# Shaping a nanobody against an archaeal helix-turn-helix regulator

The starting design is a 117-residue nanobody, set against the helices, strands and loops of an archaeal helix-turn-helix transcriptional regulator.

Target: MRTVRETQPLDNALMIIGKKFDLQIIDSINKNGDKARFNQIKKDIPSINPRILSMRLKELERNKVIEKHLILGTPVKTEYSLTKKATPLIDIIDKLKNWGKMIG

Starting design: EVQLVESGGGLVQPGGSLRLSCAASGGTIRHDPIGWFRQAPGKEREFVAAILVSRGEIAYADSVKGRFTISADNSKNTAYLQMNSLKPEDTAVYYCAKIENENPDDWGQGTLVTVSS

Folding the sequences together gives this model.
Amino acid sequence: MRTVRETQPLDNALMIIGKKFDLQIIDSINKNGDKARFNQIKKDIPSINPRILSMRLKELERNKVIEKHLILGTPVKTEYSLTKKATPLIDIIDKLKNWGKMIG
Amino acid sequence: EVQLVESGGGLVQPGGSLRLSCAASGGTIRHDPIGWFRQAPGKEREFVAAILVSRGEIAYADSVKGRFTISADNSKNTAYLQMNSLKPEDTAVYYCAKIENENPDDWGQGTLVTVSS
């Protein structure tokens, strides 16, 4: 049993983006021109239910991976964009996709 | 799950003022836009104002700009709609709602505002 752990860089990354759907959400926002509404993200990830999507979006926002913005319109909407902290993840996700093509 | 309760409606003369409250429980209002909507008899529900507290972003319908002010008090977990220079066409049931999934799903009972001589 251990009361204090040495922090490792991969563990740090996984605490922020390591939950199911996190990378797919980031990818969806990027693919939608860095402006994605809830329903656009849901459409890009058909297997996620809305409650889980809402929870993951809140956690990603809390960790400053994404931002939520109010967009005036008819109807009024919210949109999500990636933060500067999240910019390096785009290339990482692209590399994961390339690996996924090789094993799929 | 956040529950929202509207209050502060009443009867007021044209040119008068009212302040509506939207009190939240079961969660914080910081991270999702809180919106005010209204429905007059025989009409569709329409957008009035919204606030996103975490970013300080505010939006108003054109019909209320300059007369209505939306605000929030994080310590009370409450959003407010200050309505000034009220007109008979502002008569409606006013609802607050969390804007989470593009369209609000959970409406409260609303609070009636009547503007009449």
């Amino acid at each position: 049993m251990r009361t204090v752990r040495e922090t490792q860089p991969l563990d740090n990354a996984l605490m922020i983006i390591g939950k199911k759907f996190d990378l797919q959400i980031i990818d969806s926002i990027n693919k939608n021109g860095d402006k994605a509404r809830f329903n656009q993200i849901k459409k890009d990830i058909p297997s996620i239910n809305p409650r889980i999507l809402s929870m993951r979006l809140k956690e990603l926002e809390r960790n400053k991976v994404i931002e939520k913005h109010l967009i005036l319109g008819t109807p009024v909407k919210t949109e999500y964009s990636l933060t500067k902290k999240a910019t390096p993840l785009i290339d990482i996700i692209d590399k994961l996709k390339n690996w996924g093509k090789m094993i799929g | 799950e956040v529950q929202l309760v509207e209050s502060g409606g009443g009867l007021v003369q044209p040119g008068g003022s009212l302040r509506l409250s939207c009190a939240a429980s079961g969660g914080t209002i910081r991270h999702d836009p809180i919106g005010w909507f209204r429905q007059a008899p025989g009409k569709e529900r329409e957008f009035v104002a919204a606030i996103l507290v975490s970013r300080g972003e505010i939006a108003y319908a054109d019909s209320v700009k300059g007369r209505f002010t939306i605000s929030a008090d994080n310590s009370k977990n409450t959003a407010y709609l200050q309505m000034n220079s009220l007109k008979p066409e502002d008569t409606a049931v006013y609802y607050c709602a969390k804007i989470e999934n593009e369209n609000p799903d959970d409406w409260g009972q609303g609070t009636l505002v009547t503007v009449s001589s």

Numbering runs sequentially along each chain, without antibody conventions. All structures and binding effects here are computed, not measured, and may be mistaken.

The binder's CDR1 and CDR2 loops lie along the target strand carrying Lys68, His69 and Leu70, while its framework Phe47 rests on target Leu72 and Val76. CDR3 reaches target Arg37, Phe38 and Asn39, and a helix carrying Ser54 and Lys58.

Every replacement is in the binder. Each design is built on and compared with the working design, the best so far, and only improvements are carried forward.

## A50G + I99T + E100Q

Q: Might A50G + I99T + E100Q weaken predicted binding?

A: Yes, greatly. Ala50 rests on target Leu70, Ile99 grazes Val76 and Thr78, and Glu100 bonds to target Ser54 and Lys58. No reliable pose emerges afterward. Trimming nonpolar surface and neutralizing a salt bridge could both contribute.

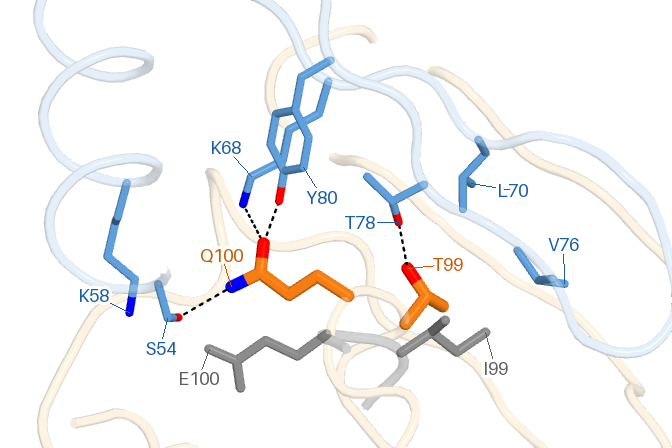
E100Q and I99T near target Ser54, Lys58 and Thr78, with old side chains gray, new ones orange and target residues blue. Throughout, dashed lines are the polar contacts of just the one model drawn; a bond that most other predictions lack is treated as absent in the text.

## H31Y + L52A

Q: Is H31Y + L52A predicted to be the better binder?

A: No, far worse. His31 makes a backbone hydrogen bond to target Lys68, and Leu52 lies against Lys68 and His69. The variant has no dependable placement, so we cannot tell which replacement matters.

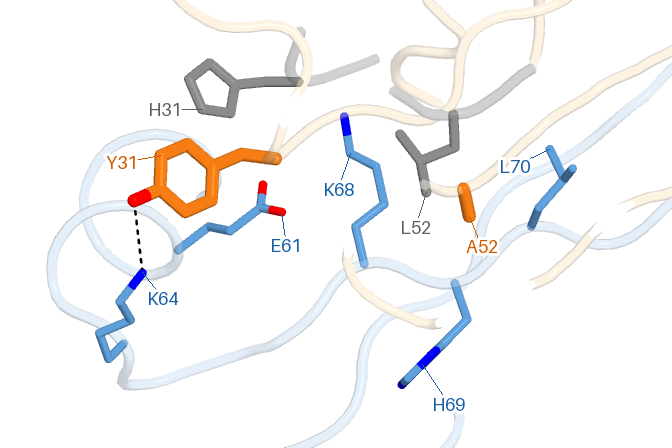
L52A and H31Y near target Glu61, Lys68 and His69.

## E100L + N101E

Q: What is the expected outcome of E100L + N101E?

A: Binding is predicted to diminish, and the pose is uncertain. Leucine cannot reproduce Glu100's hydrogen bond to target Ser54 or its salt bridge to Lys58. Replacing Asn101 also puts a charge where the binder meets the ring of target Phe38.

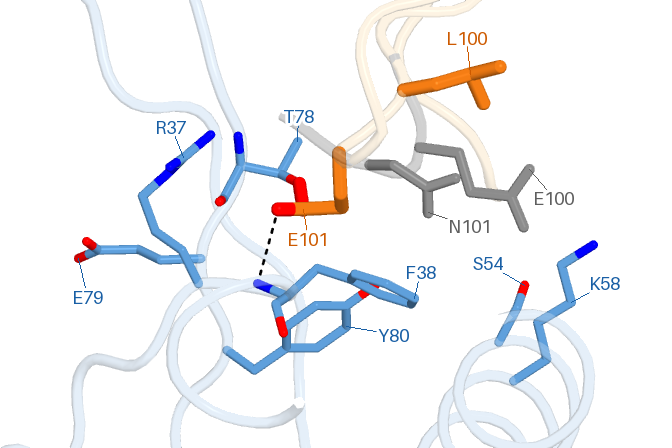
N101E and E100L near target Phe38, Ser54 and Lys58.

## E102G + D105T

Q: Would E102G + D105T make a weaker binder?

A: Yes, much weaker in the prediction. Glu102 pairs with target Arg37 and hydrogen-bonds to Asn39, while Asp105 has no lasting contact. The new pose is unresolved, but losing Glu102's side chain is the more obvious suspect.

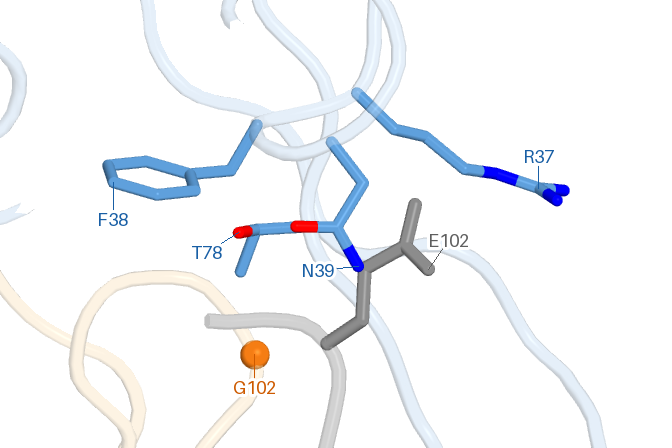
E102G near target Arg37, Phe38 and Asn39.

## D32E + L52A

Q: Does D32E + L52A improve predicted binding?

A: No, it fares far worse, without a trustworthy pose. Asp32 forms a salt bridge with target Lys68, which Leu52 also touches. Altering both may unsettle that patch, though neither replacement is tested alone.

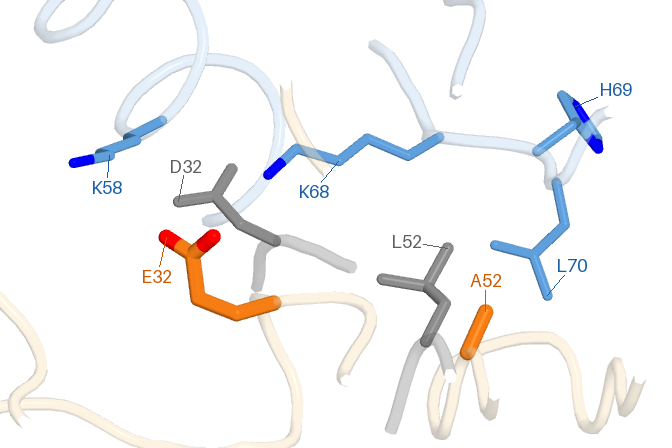
L52A and D32E near target Lys58, Lys68 and His69.

## D32E + P33V + N101G

Q: What should we expect from D32E + P33V + N101G?

A: Binding is predicted to improve, and this becomes the working design. The longer Glu32 pairs with target Lys58 instead of Lys68. Val33 keeps proline's contact with target Leu70 but not Thr78, and Gly101 only brushes Phe38, which asparagine rested against.

Elsewhere, binder His31 meets target Arg62, binder Ser54 hydrogen-bonds to Glu61, and binder Glu100 settles against target Ser54. This closer hold on the helices may outweigh Glu102's lost bonds to target Arg37 and Asn39.

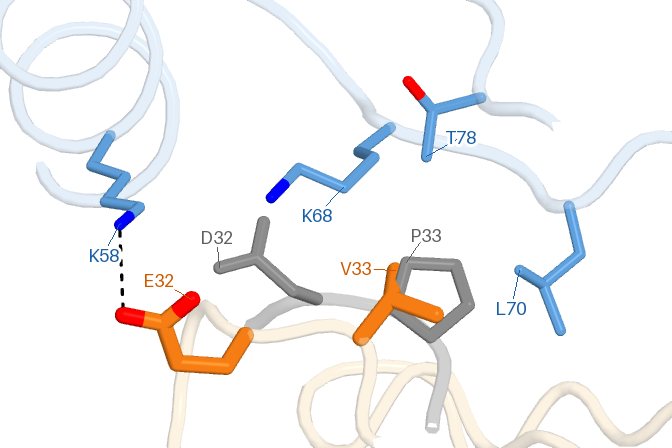
P33V and D32E near target Lys58, Lys68 and Leu70.

## S54D + E57R + E102D

Q: Is S54D + E57R + E102D expected to weaken binding?

A: Yes, severely, and no clear pose remains. Binder Ser54 bonds to target Glu61, which may repel an aspartate. Arginine reverses the charge of Glu57, which bonds to target His69 and the Leu70 backbone. Asp102 shortens the side chain now paired with target Lys77.

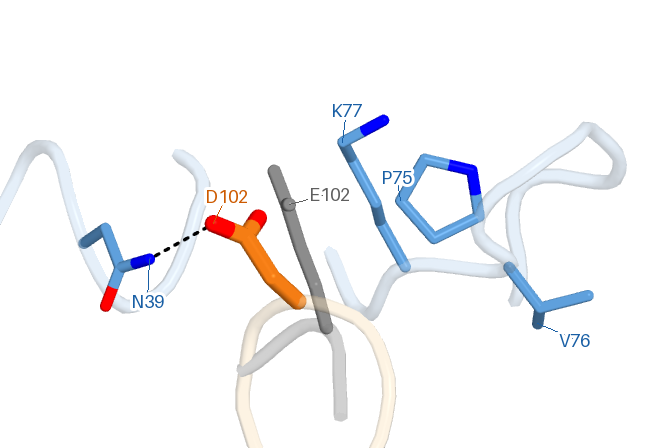
E102D near target Asn39, Pro75 and Lys77.

## H31Y + N103K

Q: Is H31Y + N103K predicted to be the better binder?

A: Yes, and it becomes the working design. Tyr31 keeps histidine's backbone bond to target Lys68 and contact with Arg62, and also spreads across Lys58 and Glu61. Lys103 loses asparagine's faint touch on target Pro75, and Glu102 loosens from Pro75 and Lys77. The larger ring, lying on long side chains, is the likelier benefit. Its earlier poor showing came in different company.

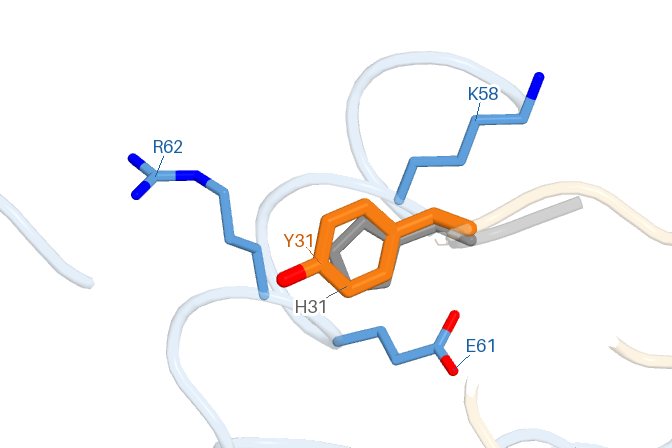
H31Y near target Lys58, Glu61 and Arg62.

## E32W + S54Y + G101T

Q: What is the forecast for E32W + S54Y + G101T?

A: Predicted binding is much diminished, with no settled pose. Tryptophan removes Glu32's salt bridge to target Lys58. Tyrosine may crowd the spot where binder Ser54 meets Glu61, and threonine adds bulk beside target Phe38 and Thr78.

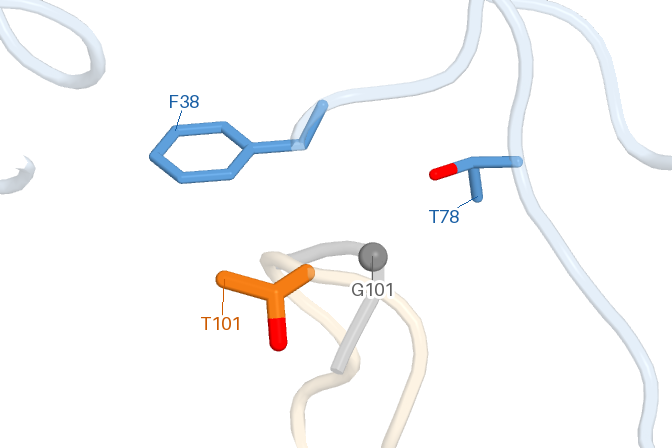
G101T near target Phe38 and Thr78.

## Y31H + E32S + E102D

Q: Could Y31H + E32S + E102D weaken predicted binding?

A: Yes, by a wide margin. His31 keeps the backbone bond to target Lys68 but loses tyrosine's spread over the helix. Ser32 gives up the salt bridge to target Lys58, and binder Lys98 now sits near that like charge. Asp102 gains a hydrogen bond to target Asn39 and contact with Lys77, apparently too little to compensate.

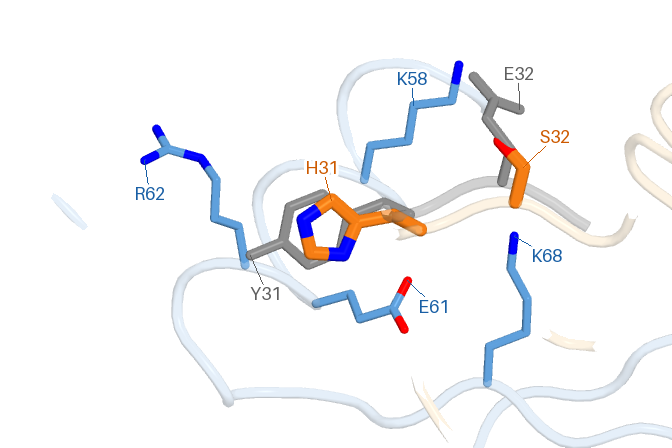
Y31H and E32S near target Lys58, Glu61 and Arg62.

## V33F + R55L

Q: Does V33F + R55L come out ahead in the prediction?

A: No, far behind, and its placement is unclear. Val33 sits on target Leu70, where phenylalanine may be too large. Leucine also replaces the long, polar Arg55 that lies against target His69.

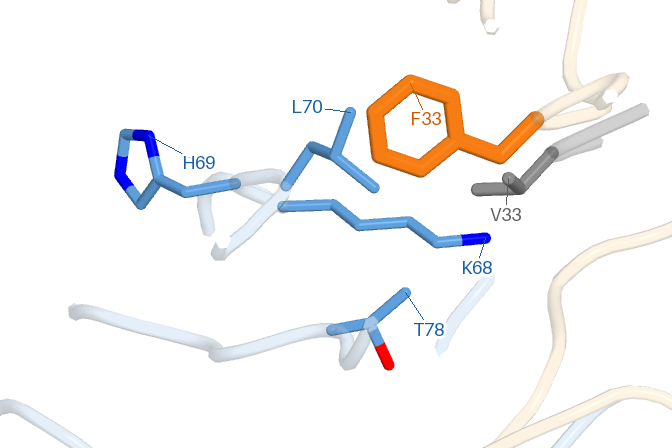
V33F near target Lys68, Leu70 and Thr78.

## S54T + E102R

Q: How is S54T + E102R expected to bind?

A: Far more weakly, as modelled. Thr54 preserves serine's hydrogen bond to target Glu61, while Arg102 loses glutamate's slight contact with Asn39. Binder Glu100 gives up its bond to target Ser54 and engages Thr78 and Tyr80. A positive charge near target Arg37 and Lys77 may displace CDR3, though threonine is not cleared.

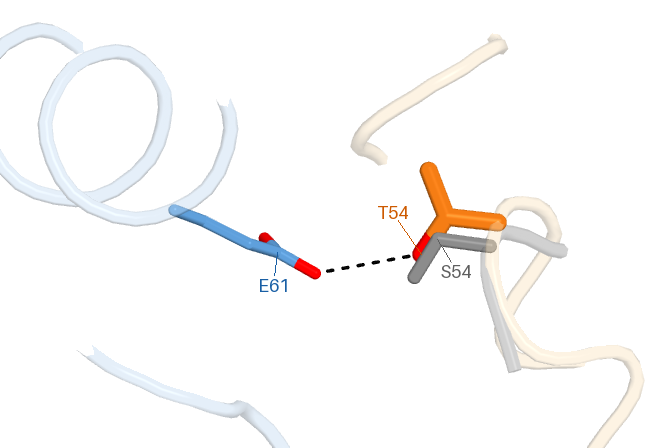
S54T beside target Glu61.

## Y31S + E32K + G101I

Q: Would Y31S + E32K + G101I lower predicted affinity?

A: Yes, sharply, leaving no credible pose. Serine removes the ring covering target Lys58, Glu61 and Arg62, and lysine puts a like charge where Glu32 pairs with Lys58. Isoleucine may also crowd target Phe38 and Thr78.

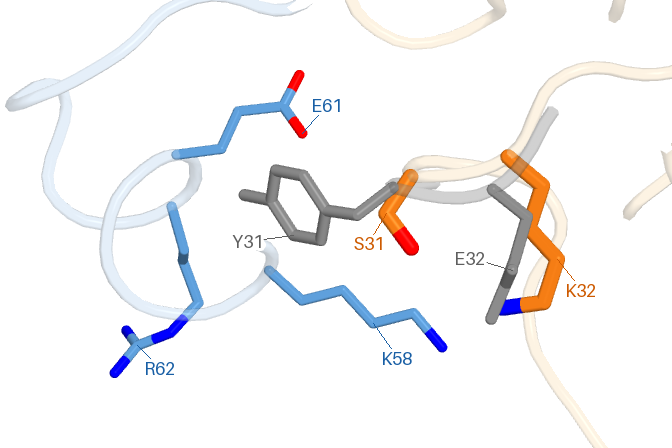
Y31S and E32K near target Lys58, Glu61 and Arg62.

## L52A + R55N

Q: Is L52A + R55N predicted to bind better?

A: Yes, and it becomes the working design. Ala52 touches target Leu70 in place of leucine's Lys68 and His69. Asn55 trades arginine's contact with His69 for a hydrogen bond to the Lys68 backbone, and binder Val33 gains contact with Lys68. Smaller side chains may let CDR2 nestle against the strand. L52A fared badly twice before, so its value seems to depend on its neighbors.

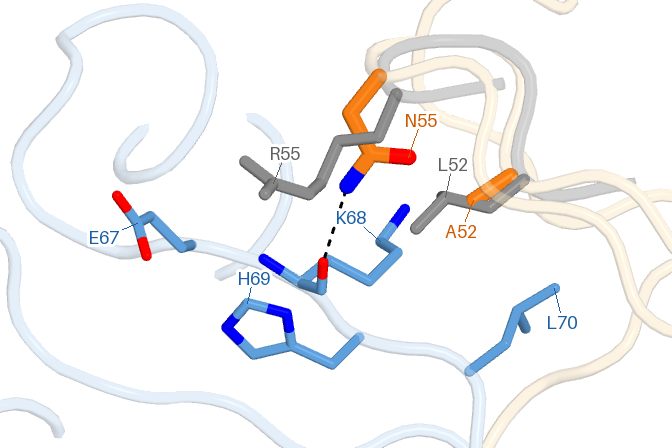
L52A and R55N near target Lys68, His69 and Leu70.

## T28S + I58T + D105K

Q: What is the likely outcome of T28S + I58T + D105K?

A: Predicted binding improves, so this becomes the working design. Binder positions 28 and 105 have no lasting target contact before or after, and Thr58, like isoleucine, only skims target Leu70. Binder Gly101 gains a backbone-to-backbone hydrogen bond with target Thr78, although binder Lys98 approaches the like charge of Lys58. Any benefit seems indirect, and the contacts do not reveal its source.

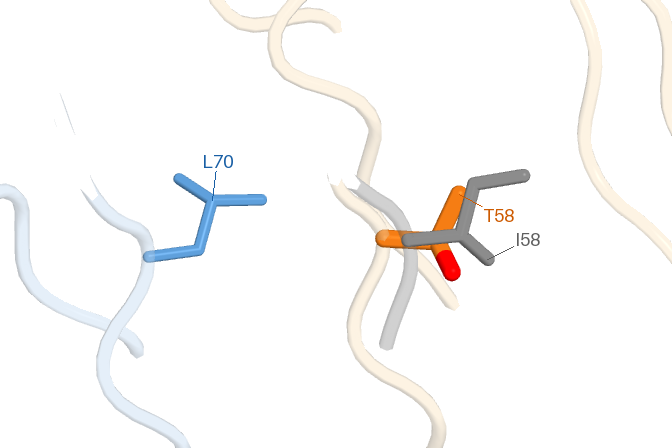
I58T beside target Leu70.

## E32G + S54G + A59S

Q: Might E32G + S54G + A59S make a weaker binder?

A: Yes, far weaker as modelled, with no firm pose. The glycines remove Glu32's salt bridge to target Lys58 and binder Ser54's hydrogen bond to Glu61. Serine adds a hydroxyl where Ala59 meets the nonpolar target Leu72.

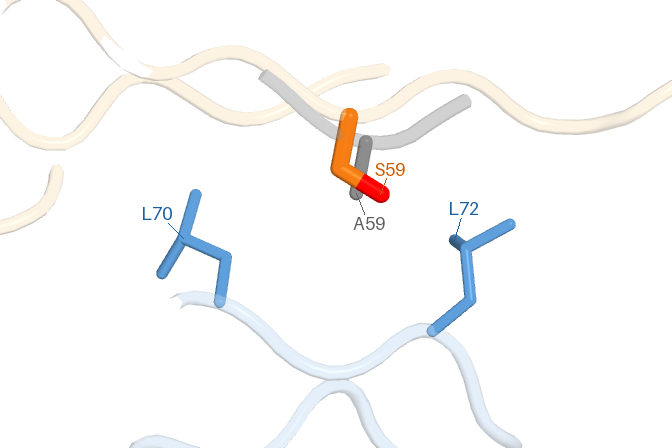
A59S near target Leu70 and Leu72.

## G101N + E102G

Q: Does the prediction favor G101N + E102G?

A: No, it is far worse. Asn101 rests on target Phe38 but loses glycine's backbone bond to Thr78. In the working design, Glu102 pairs with target Arg37 and lies against Pro75 and Lys77, whereas Gly102 merely grazes Pro75 and Val76. Binder Glu100 leaves target Phe38 and Ser54 for a salt bridge with Lys58, suggesting that CDR3 has slipped.

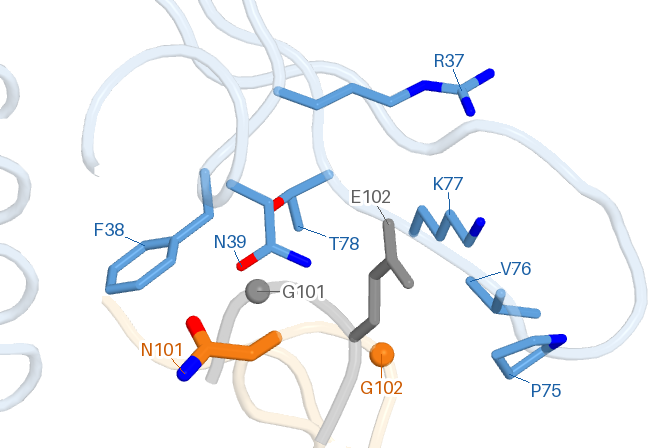
E102G and G101N near target Arg37, Phe38 and Thr78.

## E32D + I51M

Q: What do we expect of E32D + I51M?

A: Predicted binding is about the same, so the working design stays. Asp32 keeps the salt bridge to target Lys58, and Met51, like isoleucine, hardly reaches Leu70. At binder position 32, charge now appears to matter more than length.

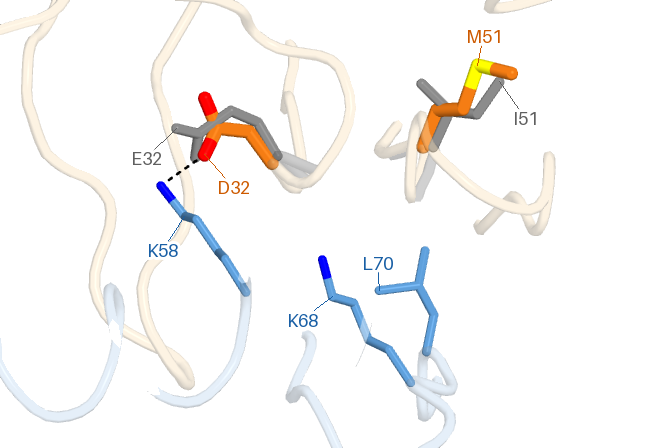
E32D and I51M near target Lys58, Lys68 and Leu70.

## N55R + E102G

Q: Is N55R + E102G expected to weaken binding?

A: Yes, greatly. Arg55 exchanges asparagine's bond to the target Lys68 backbone for a salt bridge with Glu67. Gly102 again loses target Arg37 and Lys77, and binder Glu100 again shifts toward Lys58. Gly101's backbone bond to target Thr78 disappears too. The repeated pattern suggests that Glu102 helps hold CDR3 in place.

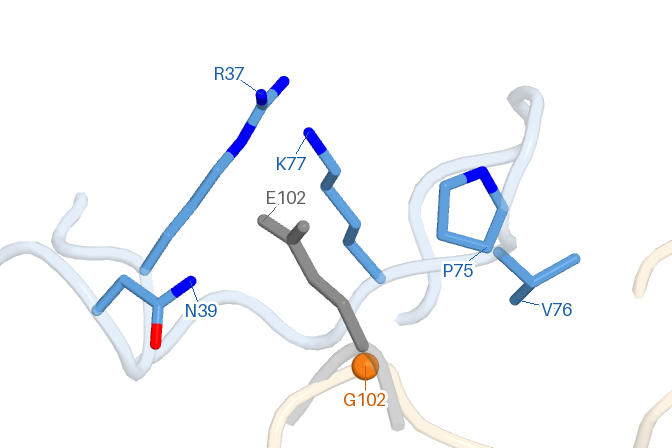
E102G near target Arg37, Pro75 and Lys77.

## What this target wants

The best design is the one completed by T28S + I58T + D105K, which also carries H31Y + D32E + P33V + L52A + R55N + N101G + N103K. It is predicted to bind far better than the start, with a confidently modelled interface.

Final design: EVQLVESGGGLVQPGGSLRLSCAASGGSIRYEVIGWFRQAPGKEREFVAAIAVSNGETAYADSVKGRFTISADNSKNTAYLQMNSLKPEDTAVYYCAKIEGEKPKDWGQGTLVTVSS

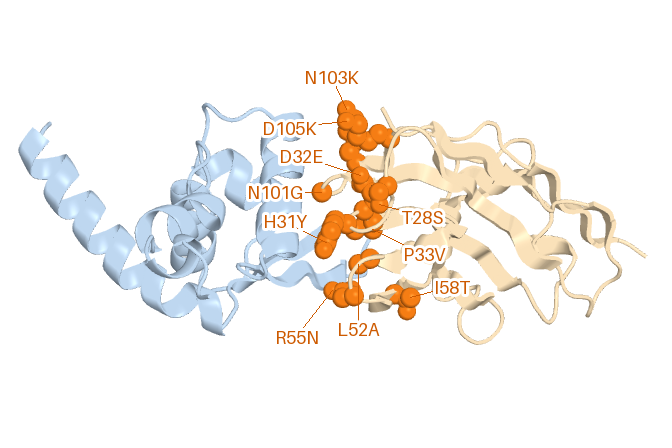
The whole final complex, with the target pale blue, the binder pale orange and side chains that differ from the start as orange spheres.

Against the target's helical face, the predictions favor a broad aromatic ring at binder position 31, an acid at 32 for target Lys58, and serine at 54 for Glu61.

Along the target's strand, they favor compact nonpolar residues at binder positions 33, 52 and 59, which join Phe47 in covering target Leu70, Leu72 and Val76. Binder Asn55 and Glu57 supply hydrogen bonds to the strand's backbone.

In CDR3, they favor Glu100 for target Ser54 and Phe38, glycine at 101 for a close approach to Thr78, and Glu102 for Arg37 and Lys77.

They disfavor removing or reversing the binder's interface acids, and adding bulk at positions 33, 54 or 101. Because replacements always come in groups, these preferences are inferences, and each may depend on the residues around it.